A nanobody against an OmpR/PhoB-type domain from Frankiaceae

An arginine on one of the target's helices sits in the midst of our site, and the starting nanobody reaches it with its framework, CDR2 and CDR3. The target is an OmpR/PhoB-type domain-containing protein from Frankiaceae, and the sequence shown may be just one domain of it. Every structure and every effect on binding here is computed, and none is measured.

The target: MHLDRASWEARADGRRLDLTYLEFEVLDFLVRSPGRVHSRAVLLRDVWGNQGEGGPVPGERSVDVLITRLRNKIGPGRRHEIETVRRVGYRYRPAEAAAQR

The starting nanobody: EVQLVESGGGLVQAGGSLRLSCAASGSISSVLDVGWYRQAPGKQRVVVASILEGGILDYSNSVKGRFTISRDNAKNTVYLQMNSLKPEDTAVYYCWLLSSAGAEYWGQGTQVTVSS

The predicted pose of the binder on its target:
């Protein structure tokens, strides 16, 4: 999984992903701390809230919807790298690390 | 229960415009998120534009600047204005709603075909 914030480009297995702005921001946030579990509230605060806009922040369900959209765009070969930790939140676990275990 | 009917699709030349409409059978004022997905032949259905709770607009990179999503709660309708259309935009377009109760509603889809 390769992200370049300067070009707003995300790639999985060499394939360019056509992400929305928020999908890119969530993916970037997760991959910067591999293995760390982030609650829905943290994701809302640190991703949606850090956009610099004064508007209201959506409810936690919007995180679940966006994670589902993101997994679909990443595709079946890598969707498991975005993990749901039941009752806690979401984390990124790269396939290279999973393969070594 | 909400039922969705898309309209406004069709055949258009590259560079042209279309406006998709999604009529809901009930009020959409309590709906949290609305969106448009598309499915090109042989590909999965993916979101291209959405209005999230709080009015946050979110577009895929491939359509940003060309497509505009909007909603009119008085008319219970969601729109997608598609400008500067490209052959790559050819797909079946689906309207999508997310209720406050977590229910998802989908339309049956409308075909958009962009010829070169």
């Amino acid at each position: 999984m390769h992200l370049d914030r300067a070009s707003w480009e995300a790639r999985a297995d060499g394939r360019r992903l056509d992400l929305t702005y928020l999908e890119f921001e969530v993916l970037d946030f997760l991959v910067r701390s591999p293995g760390r579990v982030h609650s829905r509230a943290v994701l809302l605060r640190d991703v949606w809230g850090n956009q610099g806009e004064g508007g209201p922040v959506p409810g936690e369900r919007s995180v679940d919807v966006l994670i589902t959209r993101l997994r679909n765009k990443i595709g079946p070969g890598r969707r498991h790298e975005i993990e749901t930790v039941r009752r806690v939140g979401y984390r990124y676990r790269p396939a290279e690390a999973a393969a070594q275990r | 229960e909400v039922q969705l009917v898309e309209s406004g699709g069709g055949l258009v030349q590259a560079g042209g415009s279309l406006r998709l409409s999604c009529a809901a059978s009930g009020s959409i004022s309590s709906v949290l998120d609305v969106g448009w997905y598309r499915q090109a032949p042989g590909k999965q259905r993916v979101v291209v534009a959405s209005i999230l709770e709080g009015g946050i607009l979110d577009y895929s990179n491939s359509v940003k600047g060309r497509f505009t999503i909007s909603r009119d709660n008085a008319k219970n309708t969601v729109y997608l204005q598609m400008n500067s259309l490209k052959p790559e935009d050819t797909a079946v377009y689906y309207c999508w709603l997310l209720s406050s109760a977590g229910a998802e509603y989908w339309g049956q889809g409308t075909q958009v075909t962009v010829s070169s």

We number residues sequentially along each chain, without an antibody numbering scheme. That arginine is the target's R69. It forms hydrogen bonds with the binder's Y37 and S50, while the binder's V47 and W96 lie against it. Nearby on the target are the helical residues R61, S62 and V65, and a loop carrying P58 and G59. Another stretch of the target, D18 to L22, is held by binder residues 58 to 62.

Each candidate carries one or more substitutions in the binder. We compare it with the parent, meaning the best design up to that point.

1. S100K, in CDR3, appears beneficial to predicted binding. The serine only grazes the target's R61, and so does the lysine, so the new side chain offers no direct explanation. The changes lie elsewhere: the binder's L32, L52 and I56 settle against the target's G59, W48 and Q51, respectively, while contacts from the framework to the target's K73, and from S60 to the target's D18, drop away. Perhaps the nanobody sits a little differently. This candidate becomes the parent.

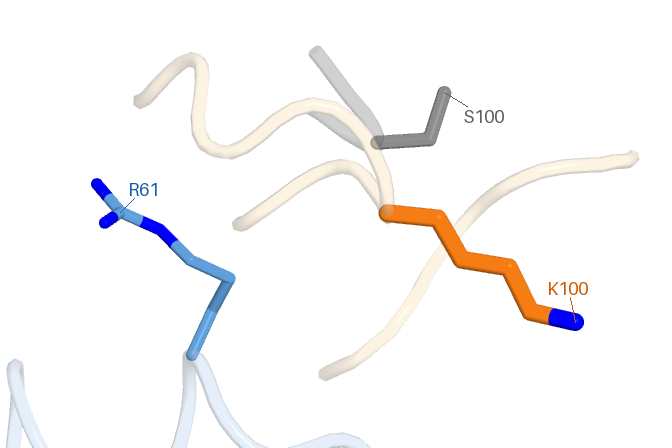
S100K beside the target's R61, with the old side chain in gray, the new one in orange and target residues in blue. In every panel, a dashed line is a polar contact in that particular model; the discussion ignores those that don't recur across predictions.

2. L98N, also in CDR3, versus the parent: equivalent in the prediction. The leucine rests on the target's V65, whereas the asparagine hardly reaches it. The binder also loses the hydrogen bond from D33 to the target's S62, but recovers those from S50 to the target's R69 and from the V47 backbone to the target's K73. These shifts may offset one another, and a neutral polar residue of about leucine's size seems acceptable here. We keep L98.

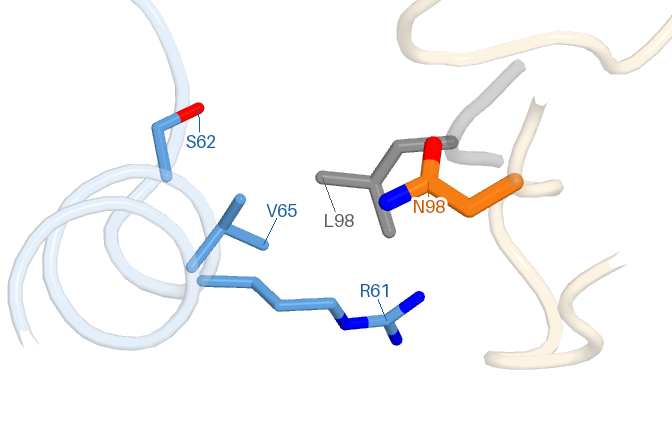
L98N, with the target's R61, S62 and V65.

3. When Y59T is introduced into the parent's CDR2, modelled binding is essentially unchanged. The tyrosine makes a backbone-to-backbone hydrogen bond with the target's Y21, while the threonine merely brushes the target's T20 and Y21. Meanwhile the backbone of the binder's K100 picks up a hydrogen bond to the target's R61, which may compensate. The aromatic ring looks dispensable, but with nothing gained, Y59 stays.

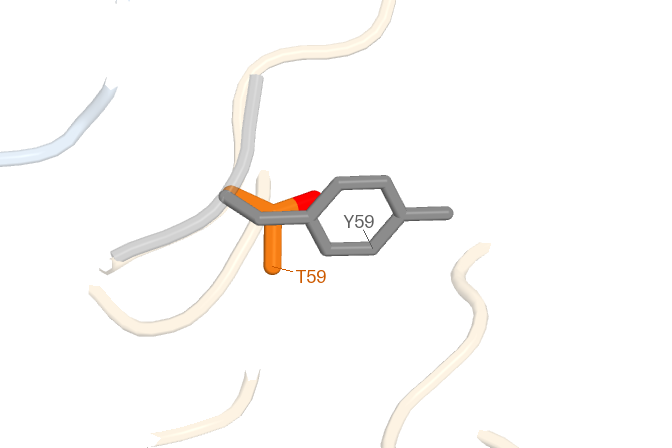
Y59T, with no target residue near enough to be drawn.

4. K100Y appears detrimental to predicted binding. The lysine is at the very edge of the target's R61, and the tyrosine finds no lasting partner at all. Elsewhere the binder gains contacts with the target's R69, but L32, D33 and I56 let go of the target's G59, S62 and Q51. Position 100 probably acts indirectly, through the shape of CDR3 or the seating of the nanobody. The lysine remains.

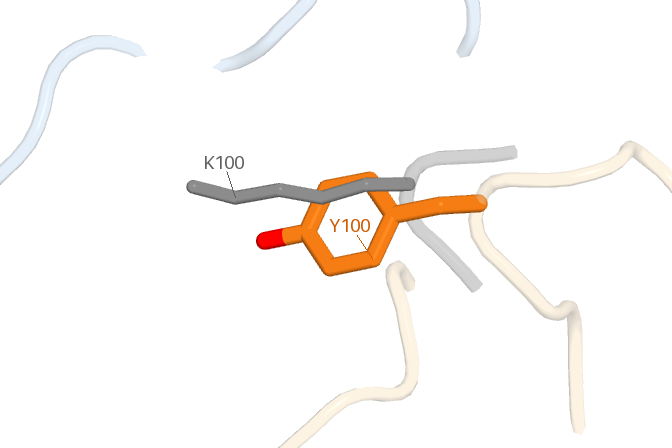
K100Y, with no target residue within drawing range.

5. L32V, in CDR1, is computed to be equivalent to the parent. The leucine lies against the target's G59, and the shorter valine no longer makes any consistent contact. The binder's framework regains its hold on the target's K73 and the hydrogen bond from S60 to the target's D18, so we may again be seeing a trade between parts of the interface. We stay with L32.

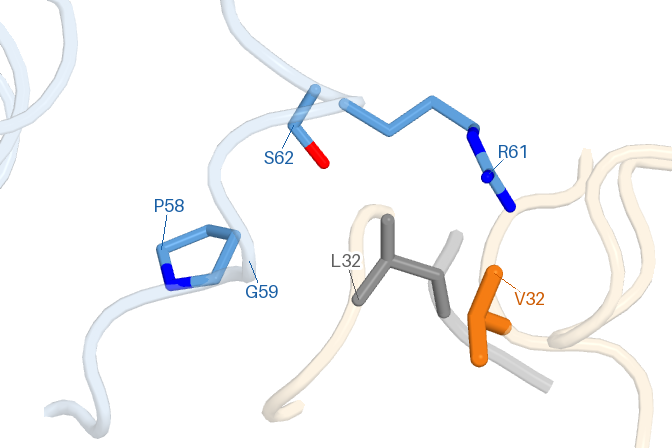
L32V, with the target's P58, G59, R61 and S62.

6. When E53N is introduced into CDR2, predicted binding improves. Both side chains lie against the target's P58, and the asparagine actually gives up the glutamate's hydrogen bond to the backbone of the target's G59. The gains come elsewhere: the binder's I56 meets the target's W48, and the backbone of the binder's G102 forms a hydrogen bond with the target's R61. The shorter, neutral side chain may let this particular design settle more closely. The new parent carries S100K/E53N.

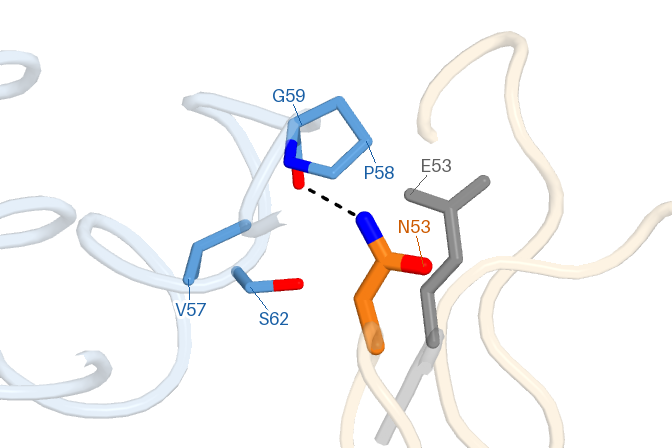
E53N, with the target's V57, P58, G59 and S62.

7. G54F, next door in CDR2, appears detrimental to modelled binding. The glycine has no regular contact with the target. The phenylalanine does reach the target's N50, but the bond from the binder's G102 to the target's R61 disappears. Glycine allows backbone angles that other residues find costly, so the loop may need it, although that is an inference. An added contact is no guarantee of a better interface, and we keep G54.

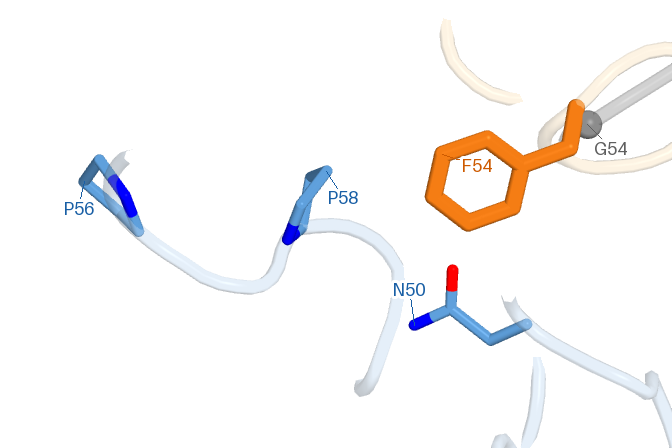
G54F, with the target's N50, P56 and P58.

8. L32F/S50E/N53K/G54N, spanning CDR1 and CDR2, versus the parent: far weaker in the prediction. In the parent, L32 and N53 lie against the target's G59 and P58, S50 grazes the target's R69, and G54 makes no persistent contact. The candidate cannot be placed reliably on the target, so we have no new contacts to interpret. It changes charge, bulk and backbone freedom at once, and no single substitution can take the blame. None is carried forward from here.

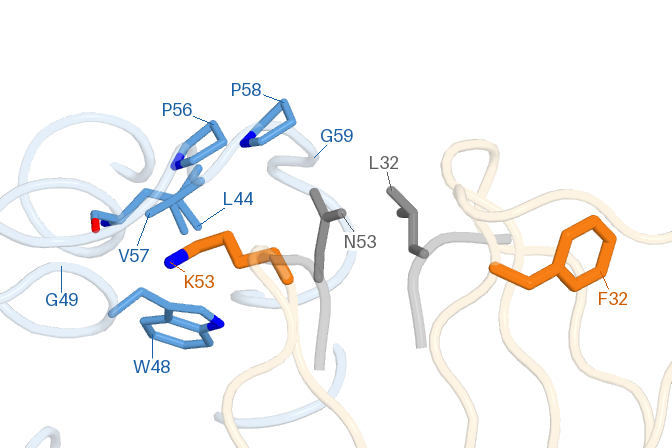
N53K and L32F, laid onto the parent's pose, with target residues including W48, P56, V57, P58 and G59.

9. When S50R/L52I/N53W/G102E is introduced, predicted binding is greatly weakened. Again the position of the nanobody is too uncertain to read. In the parent, L52 rests on the target's L22, N53 rests on the target's P58, and the G102 backbone bonds to the target's R61. An arginine at binder position 50 could be repelled by the target's R69, and a tryptophan could crowd the P58 loop, but this candidate cannot separate those possibilities. The parent stands.

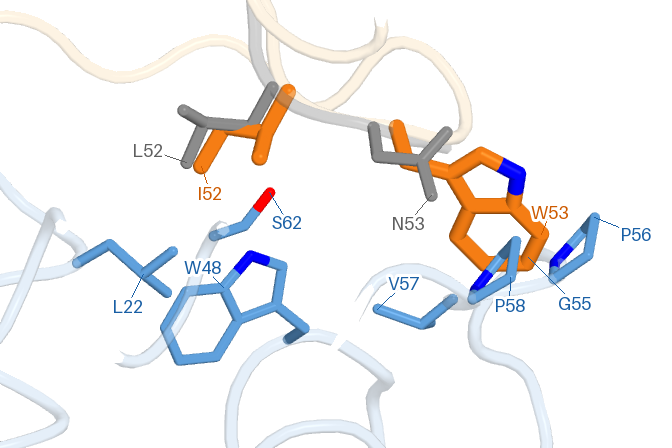
N53W and L52I, laid onto the parent's pose, with target residues including L22, W48, P58 and S62.

10. L98Y appears strongly detrimental to computed binding. The tyrosine lies against the target's R61 and V65, just as the leucine does in the current parent, and the binder's G102 loses its bond to R61. That seems too little to account for so large a drop. One plausible reading is that the ring is too bulky for this spot against the helix, given that the smaller asparagine was tolerated. We retain the leucine.

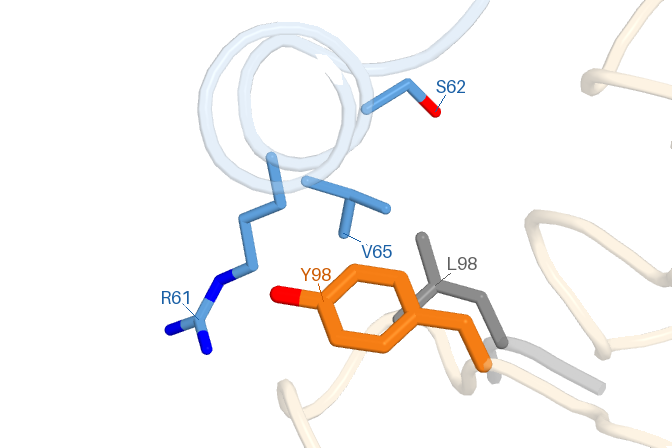
L98Y, with the target's R61, S62 and V65.

11. L98E versus the parent: predicted to be far weaker. You might expect a glutamate to pair with the target's R61, but no dependable binding arrangement emerges. The leucine also covers the target's nonpolar V65, and burying a charge there could be expensive. Taken together, the variants suggest that position 98 needs a side chain that is both moderate in size and uncharged. L98 stays.

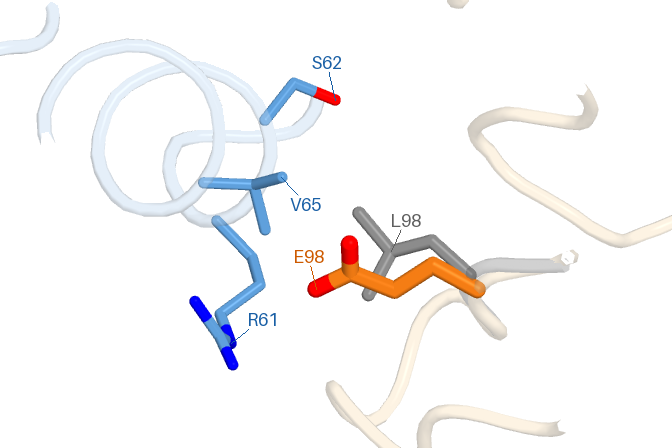
L98E, laid onto the parent's pose, with the target's R61, S62 and V65.

12. When Y59W is introduced, modelled binding is weakened. The tryptophan keeps the same backbone hydrogen bond with the target's Y21, and nothing else shifts noticeably, so the contacts leave this result unexplained. Since threonine was tolerated, the larger ring may simply be harder to accommodate. We keep the tyrosine.

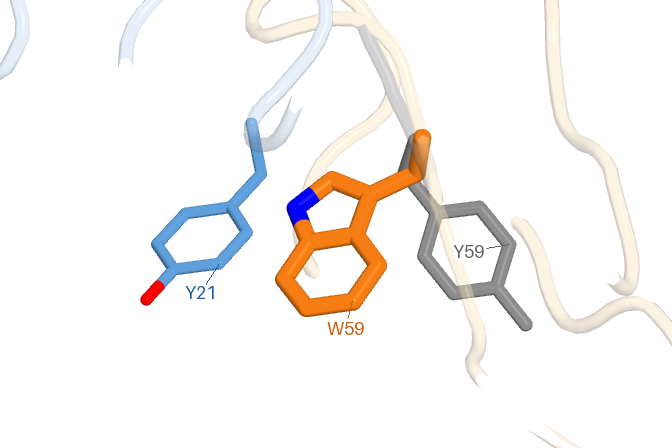
Y59W, with the target's Y21.

13. D33Y, in CDR1, appears strongly detrimental to predicted binding. The aspartate forms a hydrogen bond with the target's S62. The tyrosine presses against that serine and bonds to its backbone, while the binder's L98 loses touch with the target's V65. The ring may wedge CDR3 away from the helix, and it also removes a negative charge near the target's R69. The parent keeps D33.

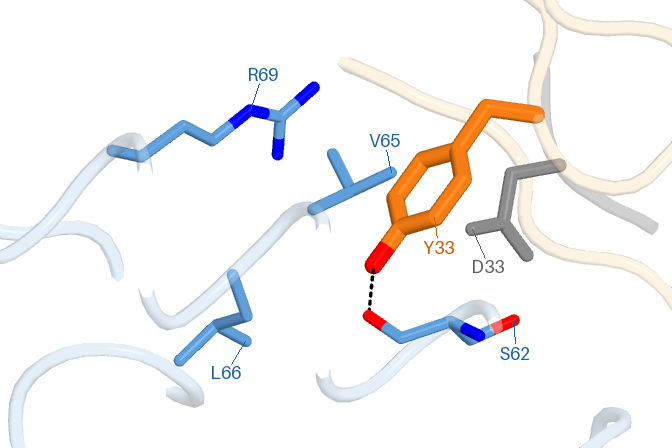
D33Y, with the target's S62, V65, L66 and R69.

14. L52Y, in CDR2, versus the parent: stronger in the prediction. The leucine rests only on the target's L22. The tyrosine keeps that contact, extends to the target's W48 and S62, and forms a hydrogen bond with the target's R69, as the binder's S50 now does too. Tyrosine likely suits this place because its ring covers nonpolar surface while its hydroxyl can accept a hydrogen bond from the arginine. The parent is now S100K/E53N/L52Y.

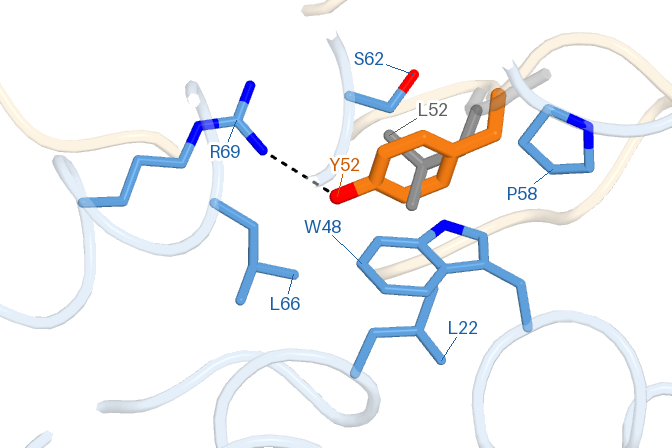
L52Y, with the target's L22, W48, P58, S62, L66 and R69.

15. When D58Y is introduced into CDR2, computed binding is greatly weakened. The aspartate fits against the target's T20 and L22, and forms hydrogen bonds with T20 and with the backbone of Y21 and L22. This is where a target loop enters a helix, and a small carboxylate is well suited to the backbone NH groups exposed at such a place. Tyrosine is unlikely to reproduce that network, and the candidate has no well-defined placement on the target. We keep D58.

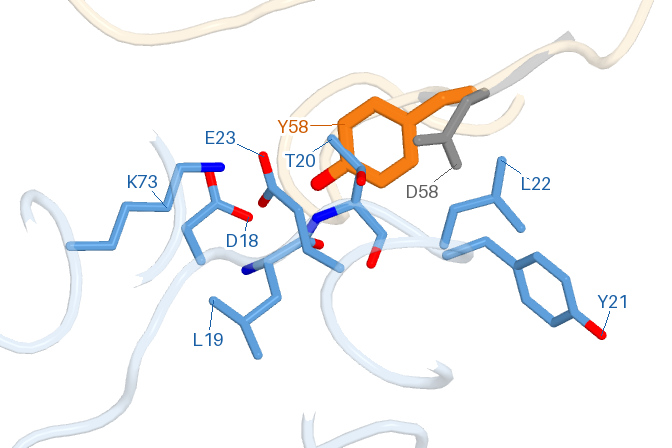
D58Y, laid onto the parent's pose, with target residues including T20, Y21, L22 and E23.

16. S29A/L32F/D33E/N53E, across CDR1 and CDR2, appears beneficial to predicted binding. Position 29 stays clear of the target with either residue. F32 extends the leucine's contact with the target's G59 to take in P58 and R61. E33 trades the aspartate's hydrogen bond to the target's S62 for a salt bridge with R69, plausibly through its longer reach. E53, the starting residue restored, lies against the target's P58, which the asparagine only skims in this parent. The binder's W96 also meets the target's R69 and its E104 forms a salt bridge with the target's R61, although S50 loses its bond to R69. We carry the whole set forward, but cannot credit any one member. Notice that L32F also occurs in candidate 8 and that N53E reverses candidate 6, so their value may depend on their neighbours.

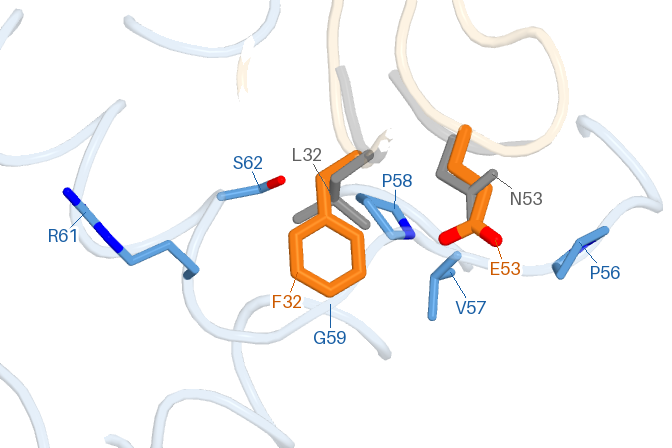
L32F and N53E, with the target's P56, V57, P58, G59, R61 and S62.

Candidate 16 is our best design overall. It differs from the start by S29A/L32F/D33E/L52Y/S100K, its predicted binding is far better, and its interface is modelled with confidence.

The final nanobody: EVQLVESGGGLVQAGGSLRLSCAASGSIASVFEVGWYRQAPGKQRVVVASIYEGGILDYSNSVKGRFTISRDNAKNTVYLQMNSLKPEDTAVYYCWLLSKAGAEYWGQGTQVTVSS

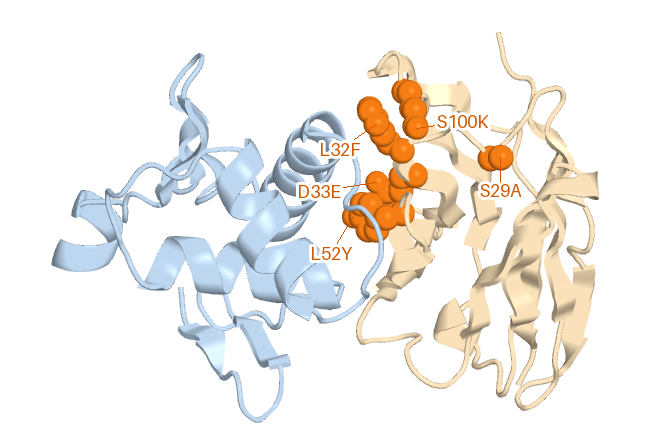
The whole final complex, with the target in pale blue, the binder in pale orange and the side chains that differ from the start as orange spheres.

So what does this target want from a binder? The predictions favor surrounding its R69 with the binder's Y37, V47, W96, E33 and Y52. That tyrosine, which also spans the target's L22 and W48, is the clearest case of a single substitution whose own contacts explain its gain. They also favor an aspartate at binder position 58, gripping the target's T20 to L22, with binder residues 59, 61 and 62 continuing the hydrogen bonding along D18 to Y21. Against the target's R61 and V65, they favor a medium-sized, uncharged side chain at position 98.

The best model also has F32 across the target's P58 loop and E104 paired with the target's R61, though neither is tested alone, and the same caution applies to E33. Lysine is preferred at binder position 100 for reasons that seem indirect, and glycine is preferred to phenylalanine at 54. What the predictions disfavor is tyrosine at binder positions 33, 58, 98 and 100, tryptophan at 59, and glutamate at 98. Added aromatic bulk seems to pay only where the target offers both room and suitable partners.